Engineer: The target is a bacterial DUF4440 domain-containing protein.

Target sequence: MKTLPFLLYLLLISSSAFSQNPLNTKGESQEIINLIGSYSTARETKDTVLLKEILVEDVDQLVSSGVWRKGIDEAVKGMMESSAQNPGDRILKVESIRFLNPDAAIVDARYEIKNASGIVRKMWSTFVVVTETEQWKISAIRNMLPVGN

Starting minibinder: GSSDEELRETLAFLERLREPLQVLRRAILAEMWASGEPSPATERLYELFESVAKPVRERIREIRRILA

The two are predicted to dock like this:
């Protein structure tokens, strides 16, 4: 009776199918990870030139307080003001990348800010990223502070 | 020119490559998207594309940092 190996094979196929992304190449994912890293670096170093290189012109951001920043100038200005008003070490870790098509993806990242007192604000940051002329750029940012833990 | 001027000329050349590279990138990724699972031939084609595109991107980023 050889049915057990066949059942194990079916389970492995099912698990693999659930984890597959239609467009899952290491090169594109790595470039998106690099993009989010550049955003984190630009925020940490207050590098507005780098921010403007990695954001699309019509970027929008919803911050955790519920305030919208629309367009690249308003977004960068708000980012600089927020960094000045909320000093601390920022850690931004990509948790998932989901491609919508070859030129667009949703990125969910864990976002933490540790202030000088050692208190950590933990948030999610969701990015919509798009390609412009062979370069991934940030098109939308949504920050969320989880409630109830 | 100066060394900065030579870097600006190189940057301008490399930036002109971005549009044809985007066309090539888009074609390869569209094939992968349509199939859902890339063939070995398509995976090799993407690797060859990246062997050209990645150094171009990295050099552009490097020159921009030097000239910043």
């Amino acid at each position: 009776m050889k049915t057990l190996p066949f059942l194990l094979y079916l389970l492995l196929i099912s698990s693999s199918a659930f984890s597959q992304n239609p467009l899952n190449t290491k090169g594109e994912s790595q470039e998106i990870i690099n993009l989010i890293g550049s955003y984190s670096t630009a925020r940490e170093t207050k590098d507005t030139v780098l921010l403007k290189e990695i954001l699309v012109e019509d970027v929008d951001q919803l911050v955790s307080s519920g305030v919208w920043r629309k367009g690249i100038d308003e977004a960068v200005k708000g980012m600089m003001e927020s960094s000045a008003q909320n000093p601390g070490d920022r850690i931004l870790k990509v948790e998932s990348i989901r491609f919508l098509n070859p030129d667009a993806a949703i990125v969910d990242a864990r976002y933490e800010i540790k202030n000088a007192s050692g208190i950590v604000r933990k948030m999610w940051s969701t990015f919509v990223v798009v390609t412009e002329t062979e370069q991934w750029k940030i098109s939308a940012i949504r920050n969320m502070l989880p409630v109830g833990n | 020119g100066s060394s900065d001027e030579e870097l600006r000329e190189t940057l301008a050349f490399l930036e002109r490559l971005r549009e044809p590279l985007q066309v090539l990138r888009r074609a390869i990724l569209a094939e992968m998207w349509a199939s859902g699972e890339p063939s070995p031939a398509t995976e090799r084609l993407y690797e060859l594309f990246e062997s050209v595109a990645k150094p171009v991107r990295e050099r552009i980023r490097e020159i921009r940092r030097i000239l910043a």

Analyst: All structures and binding outcomes here are computed predictions, not laboratory measurements.

Engineer: What does R25->S do in the binder's first helix?

Analyst: R25 forms salt bridges with target E28 and D103, hydrogen-bonds to the backbone of P102 and rests against T131. The mutant ranks worse than the starting design, which stays our reference. Serine gets no reliable placement, probably because it has neither the reach nor the charge to span those acidic residues.

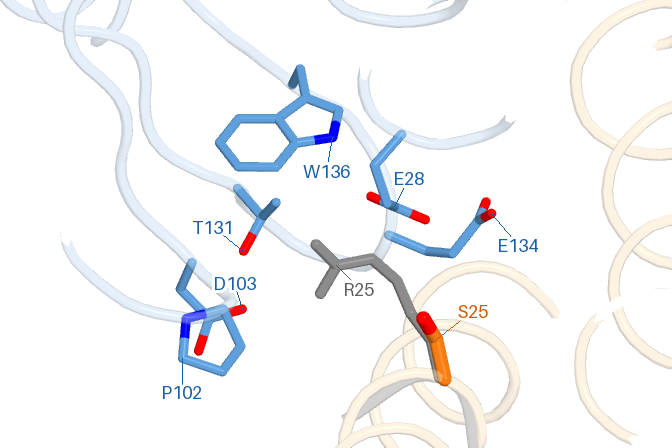
R25->S overlaid on the reference pose near target E28, P102 and D103, with the old side chain gray, the new one orange and target residues blue. Each close-up shows one of several predicted models, with close polar atoms joined by dashes; the text follows the consensus of the predictions, so the two can differ.

Engineer: How about L21->F + R25->V + R57->I?

Analyst: Besides R25's contacts, binder L21 grazes target E134, and R57, on the second helix, forms salt bridges with target E31 and E134. This combination ranks far worse, with no dependable binding mode. Facing acidic residues with hydrophobic groups in place of arginines is a likely cause, though each mutation's share is unknown.

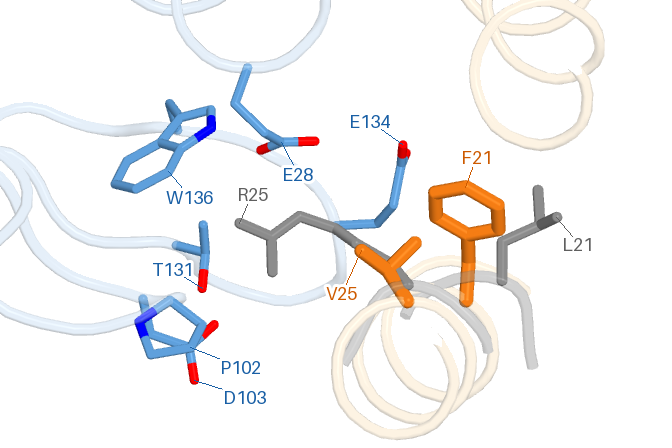
R25->V and L21->F overlaid on the reference pose near target E28, D103 and E134.

Engineer: And G36->M?

Analyst: G36 sits in the binder's loop, just brushing target N21 and P22. With methionine there, the design ranks far worse, and its position on the target is uncertain. Such faint contacts don't explain the drop; the loop may need glycine's small size or backbone freedom.

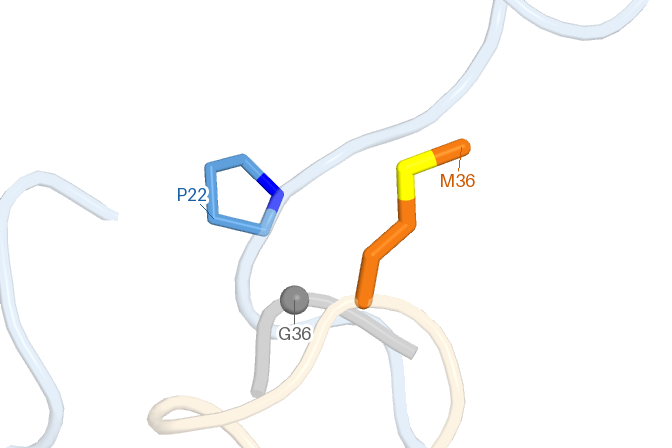
G36->M overlaid on the reference pose beside target P22.

Engineer: What happens with Q22->R + R61->H + I66->A?

Analyst: Q22, in the first helix, lies against target T133 and E134, hydrogen-bonding to T131 and the E134 backbone. Binder R61 and I66, in the second helix, make no lasting target contact. The mutant ranks far better and becomes the reference. R22 leans on target T133, H61 reaches target L50, and A66 stays clear. Binder R18 gains a salt bridge to target E134, and binder R25 now touches that glutamate too. Binder E50 no longer sits close to it, while binder W33 loses target L100. A better charge arrangement around target E134 may contribute, but no single mutation can take the credit.

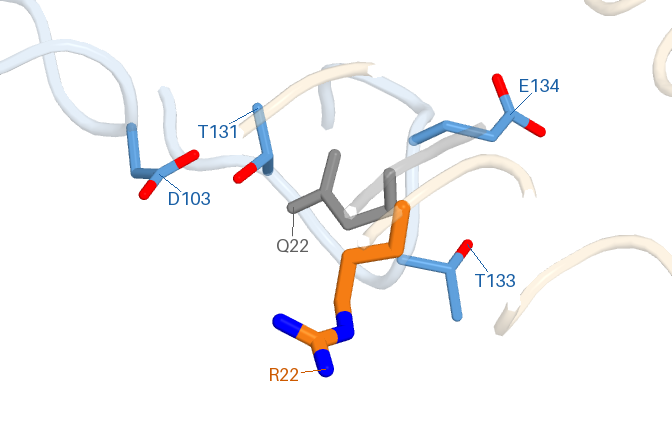
Q22->R with target D103, T131, T133 and E134.

Engineer: From there, what does L29->V do?

Analyst: L29, in the first helix, lies against target E28 and P102. Valine ranks better and is carried forward. It keeps those contacts and adds target L23, although binder R18 loses its bridge to target E134 and nears the like charge of target K137. A compact hydrophobic side chain may let the helix settle more snugly.

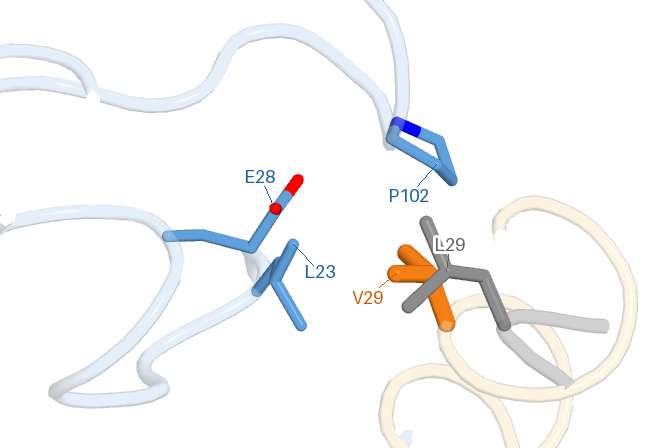
L29->V among target L23, E28 and P102.

Engineer: What about S35->A?

Analyst: S35 ends the first helix and makes a backbone hydrogen bond with target S19. The ranking is about the same, so the reference keeps serine. Alanine has no persistent target contact, which suggests that this bond contributes little.

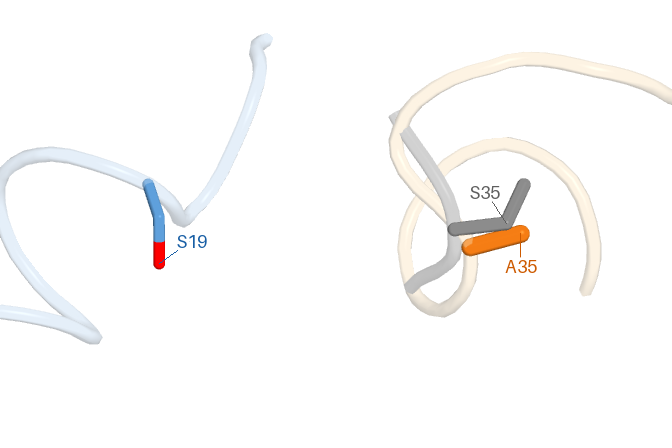
S35->A beside target S19.

Engineer: How does F49->N fare?

Analyst: F49, in the second helix, presses against target E134. The mutant ranks far worse and cannot be placed with confidence. The ring probably covers the glutamate's carbon chain and may also brace the binder's helices, jobs that a small polar amide would do poorly.

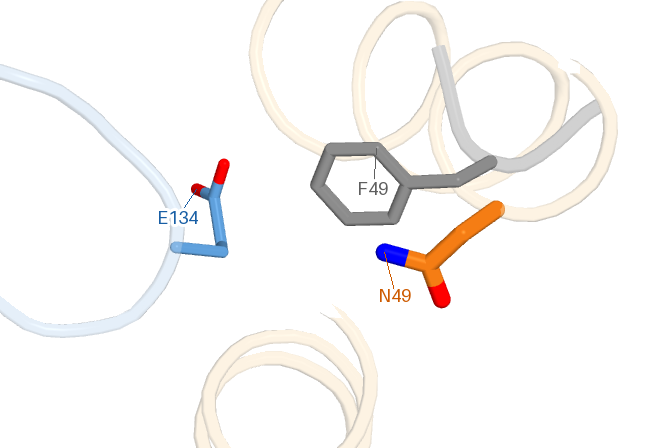
F49->N beside target E134.

Engineer: And R22->Y + V29->M + G36->S?

Analyst: R22 touches target T133, V29 nestles among target L23, E28 and P102, and G36 now has a backbone hydrogen bond with target S19. Together the mutations rank far worse, leaving no trustworthy contacts to read. Methionine could crowd the space that valine fills, but either other change could be responsible.

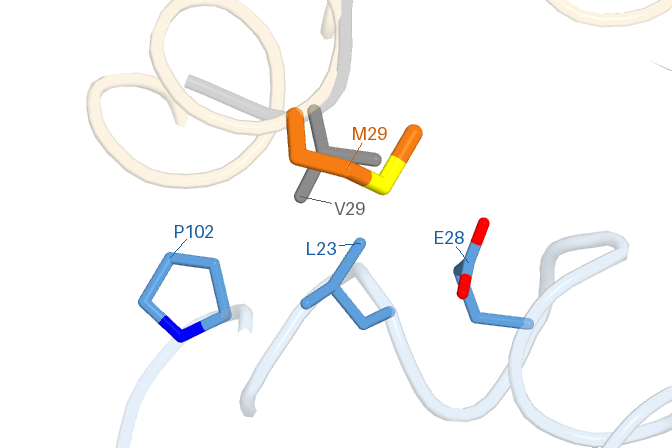
V29->M with target L23, E28 and P102.

Engineer: What does V29->R do alone?

Analyst: It replaces the same valine against target L23, E28 and P102, and ranks far worse. No clear binding mode emerges. Despite the acids nearby, this partly hydrophobic spot seems too confined for a long, charged side chain, consistent with valine outranking leucine.

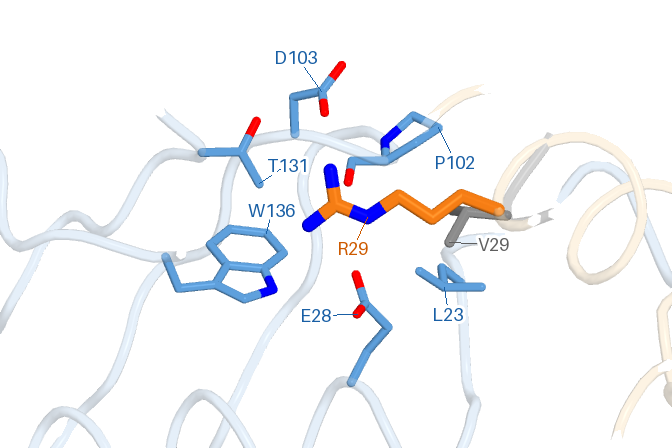
V29->R overlaid on the reference pose near target L23, E28, P102 and D103.

Engineer: How about R26->N + W33->S + R57->K?

Analyst: In the first helix, R26 touches target P102 and pairs with D103, while W33 spreads over target N21, P22, L23, N101 and P102. R57 bridges target E31 and E134 and touches Q135. The mutant ranks far worse, and its placement is unresolved. Losing tryptophan's broad surface is a plausible cause, but its effect isn't separated from the arginine changes.

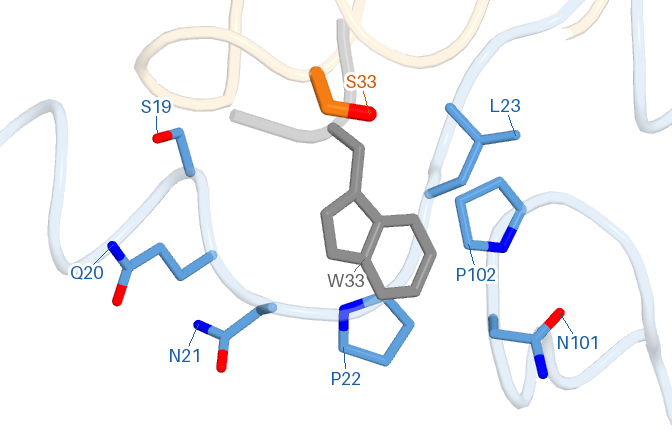
W33->S overlaid on the reference pose near target P22, L23, N101 and P102.

Engineer: What comes of E50->Q?

Analyst: E50, in the second helix, rests on target E31, with their negative charges close together. Glutamine ranks better, giving a new reference. Q50 still touches target E31, and binder R18 regains its salt bridge with target E134. The neutral amide probably preserves the fit while removing repulsion.

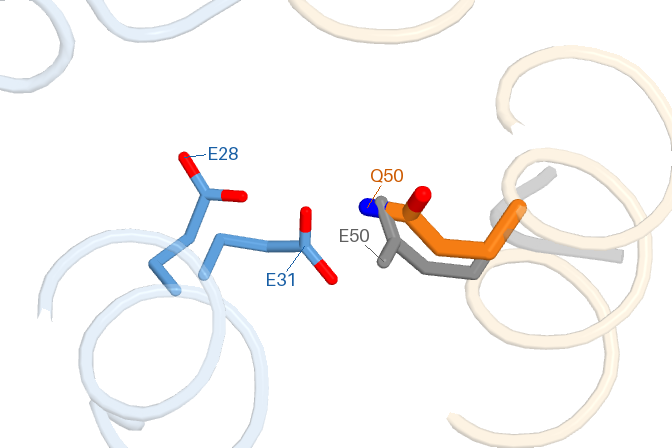
E50->Q near target E28 and E31.

Engineer: And V23->I?

Analyst: V23 is in the first helix, without a stable target contact. The mutant ranks about level and is not kept. Isoleucine stays off the target too, which probably explains the tolerance, although binder V29 loses touch with target L23.

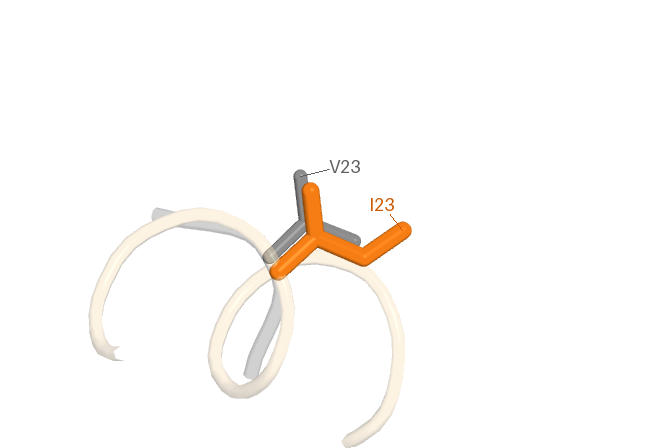
V23->I, with no target residue close enough to draw.

Engineer: What does R22->Y do by itself?

Analyst: R22 rests against target T133. Tyrosine ranks far worse. It still touches that threonine, but binder V29 loses target L23, binder W33 trades target P22 for F99, and binder R57 loses its bridge to target E134. The rigid ring, or the missing positive charge, may shift the whole interface. This mutation could also account for the result with R22->Y + V29->M + G36->S.

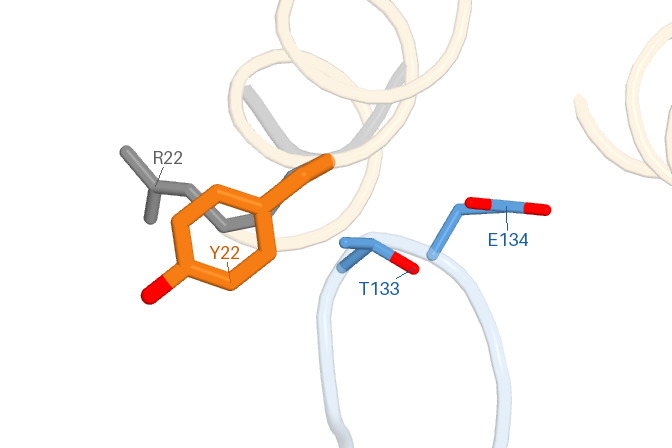
R22->Y beside target T133 and E134.

Engineer: How does R64->K compare?

Analyst: R64, late in the second helix, only skims target E53. The ranking is essentially unchanged, and the reference stands. Lysine forms a salt bridge with that glutamate, and binder M32, W33 and H61 gain target N24, F99 and V49, respectively. However, binder V29 and W33 both lose target L23, so gains and losses may cancel.

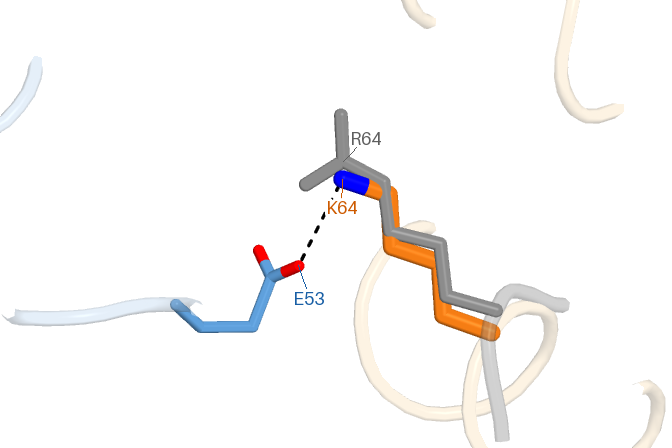
R64->K beside target E53.

Engineer: What about M32->W?

Analyst: M32, in the first helix, has glancing contact with target P22, L23 and N24. The two designs rank about equally, so methionine stays. The new tryptophan lies on target T25, and binder W33 adds target F99 and L100. Those additions bring no evident benefit, perhaps because binder position 32 is at the interface's exposed edge.

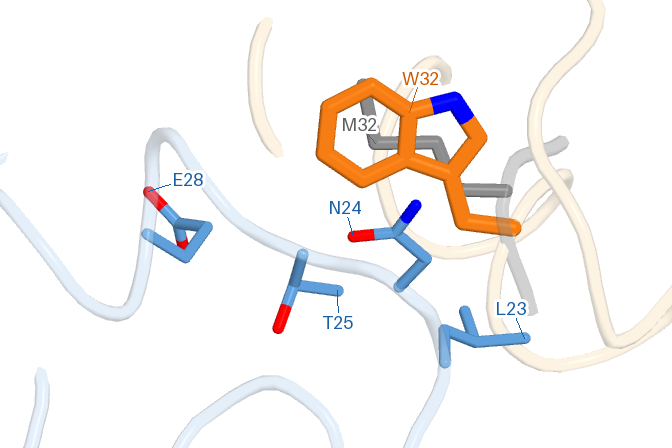
M32->W near target L23, N24, T25 and E28.

Engineer: And R22->L + R25->K + H61->K?

Analyst: R22 touches target T133. R25 bridges target E28 and D103, bonds to the P102 backbone and touches T131 and E134. H61 lies against target L50 and hydrogen-bonds to E53. This mutant ranks far worse. L22 contacts target T133 and E134, while K61 hardly reaches target L50. K25 keeps the bridge to target E28 and bonds to the E134 backbone, but loses D103, P102 and T131. Binder R18 gains a bridge to target E53. Lysine probably cannot reproduce the network made by arginine's broad, forked tip, though the other mutations may matter as well.

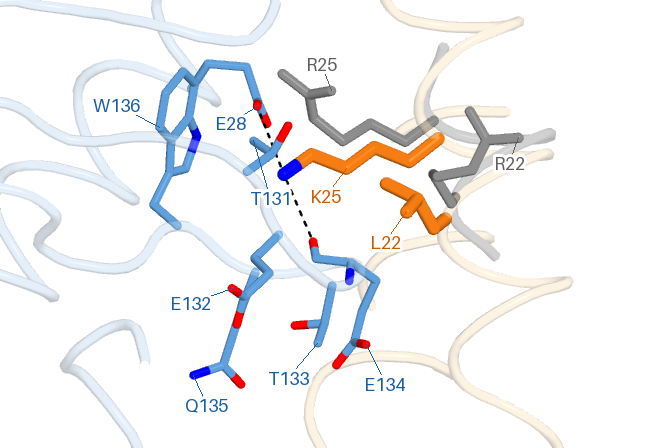
R25->K and R22->L near target E28, T131, T133 and E134.

Engineer: What happens with R26->N + R64->N + R65->V?

Analyst: R26 pairs with target D103, and R64 grazes target E53. R65, near the second helix's end, forms a salt bridge with target D47 and touches V49. The mutant ranks much like the reference and is not adopted. N64 hydrogen-bonds to target E53, while binder N26 and V65 only brush target D103 and V49, respectively. The lost bridges look dispensable, at least in this combination. That also makes R26->N a less likely culprit in R26->N + W33->S + R57->K.

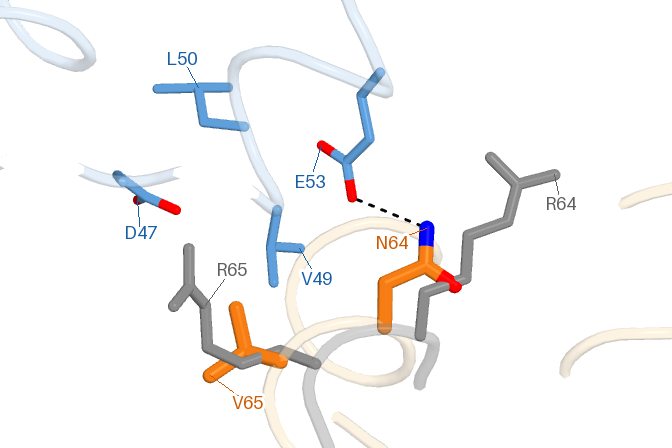
R65->V and R64->N near target D47, V49, L50 and E53.

Engineer: How about R22->L + R25->S + R65->L?

Analyst: R22 meets target T133, R25 links target E28, P102 and D103, and R65 meets target D47 and V49. The result ranks far worse, with no convincing placement. R25->S probably contributes, since it lowers the starting design's ranking on its own, but the other mutations may add to the loss.

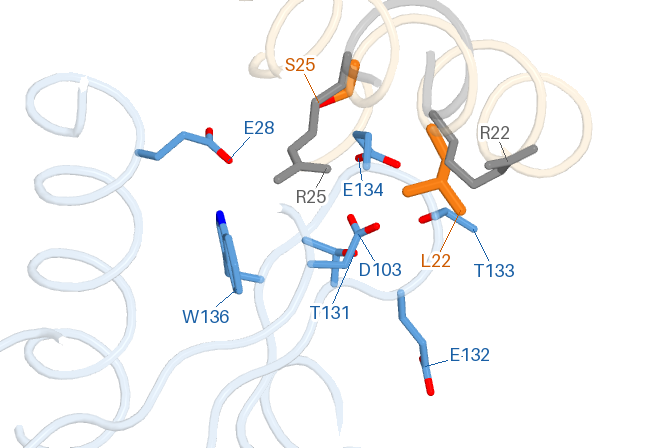
R25->S and R22->L overlaid on the reference pose near target E28, D103, T133 and E134.

Engineer: Which design comes out best overall?

Analyst: The reference carrying Q22->R + L29->V + E50->Q + R61->H + I66->A. It ranks far better than the start, and its interface is predicted with confidence.

Final sequence: GSSDEELRETLAFLERLREPLRVLRRAIVAEMWASGEPSPATERLYELFQSVAKPVRERIHEIRRALA

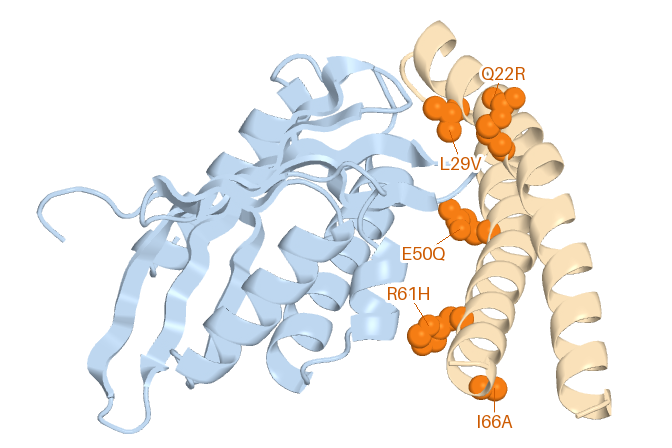
The whole final complex, with the target pale blue, the binder pale orange and side chains that differ from the start as orange spheres.

Engineer: So what does this target want from a binder?

Analyst: The predictions favor positive charge aimed at the target's acidic E28, E31, D103 and E134. The clearest case is binder R25, whose arginine combines salt bridges with a backbone hydrogen bond; every mutant replacing it ranks worse or far worse. Binder R18, K54 and R57 add modelled salt bridges, though none is changed alone. Next to target E31, neutral glutamine is preferred to glutamate at binder position 50.

They also favor well-fitted hydrophobic contacts: compact valine at binder position 29 against target L23 and P102, phenylalanine at 49 against target E134, and probably tryptophan at 33 across the target's loops. Binder R22 and H61 belong to the large gain, although their separate contributions are unknown.

The changes to avoid in the binder are tyrosine at 22, arginine at 29, asparagine at 49 and methionine in place of the loop's G36. Extra contacts at binder positions 32 and 64 bring no clear gain in predicted binding, so where a contact forms appears to matter more than simply adding one.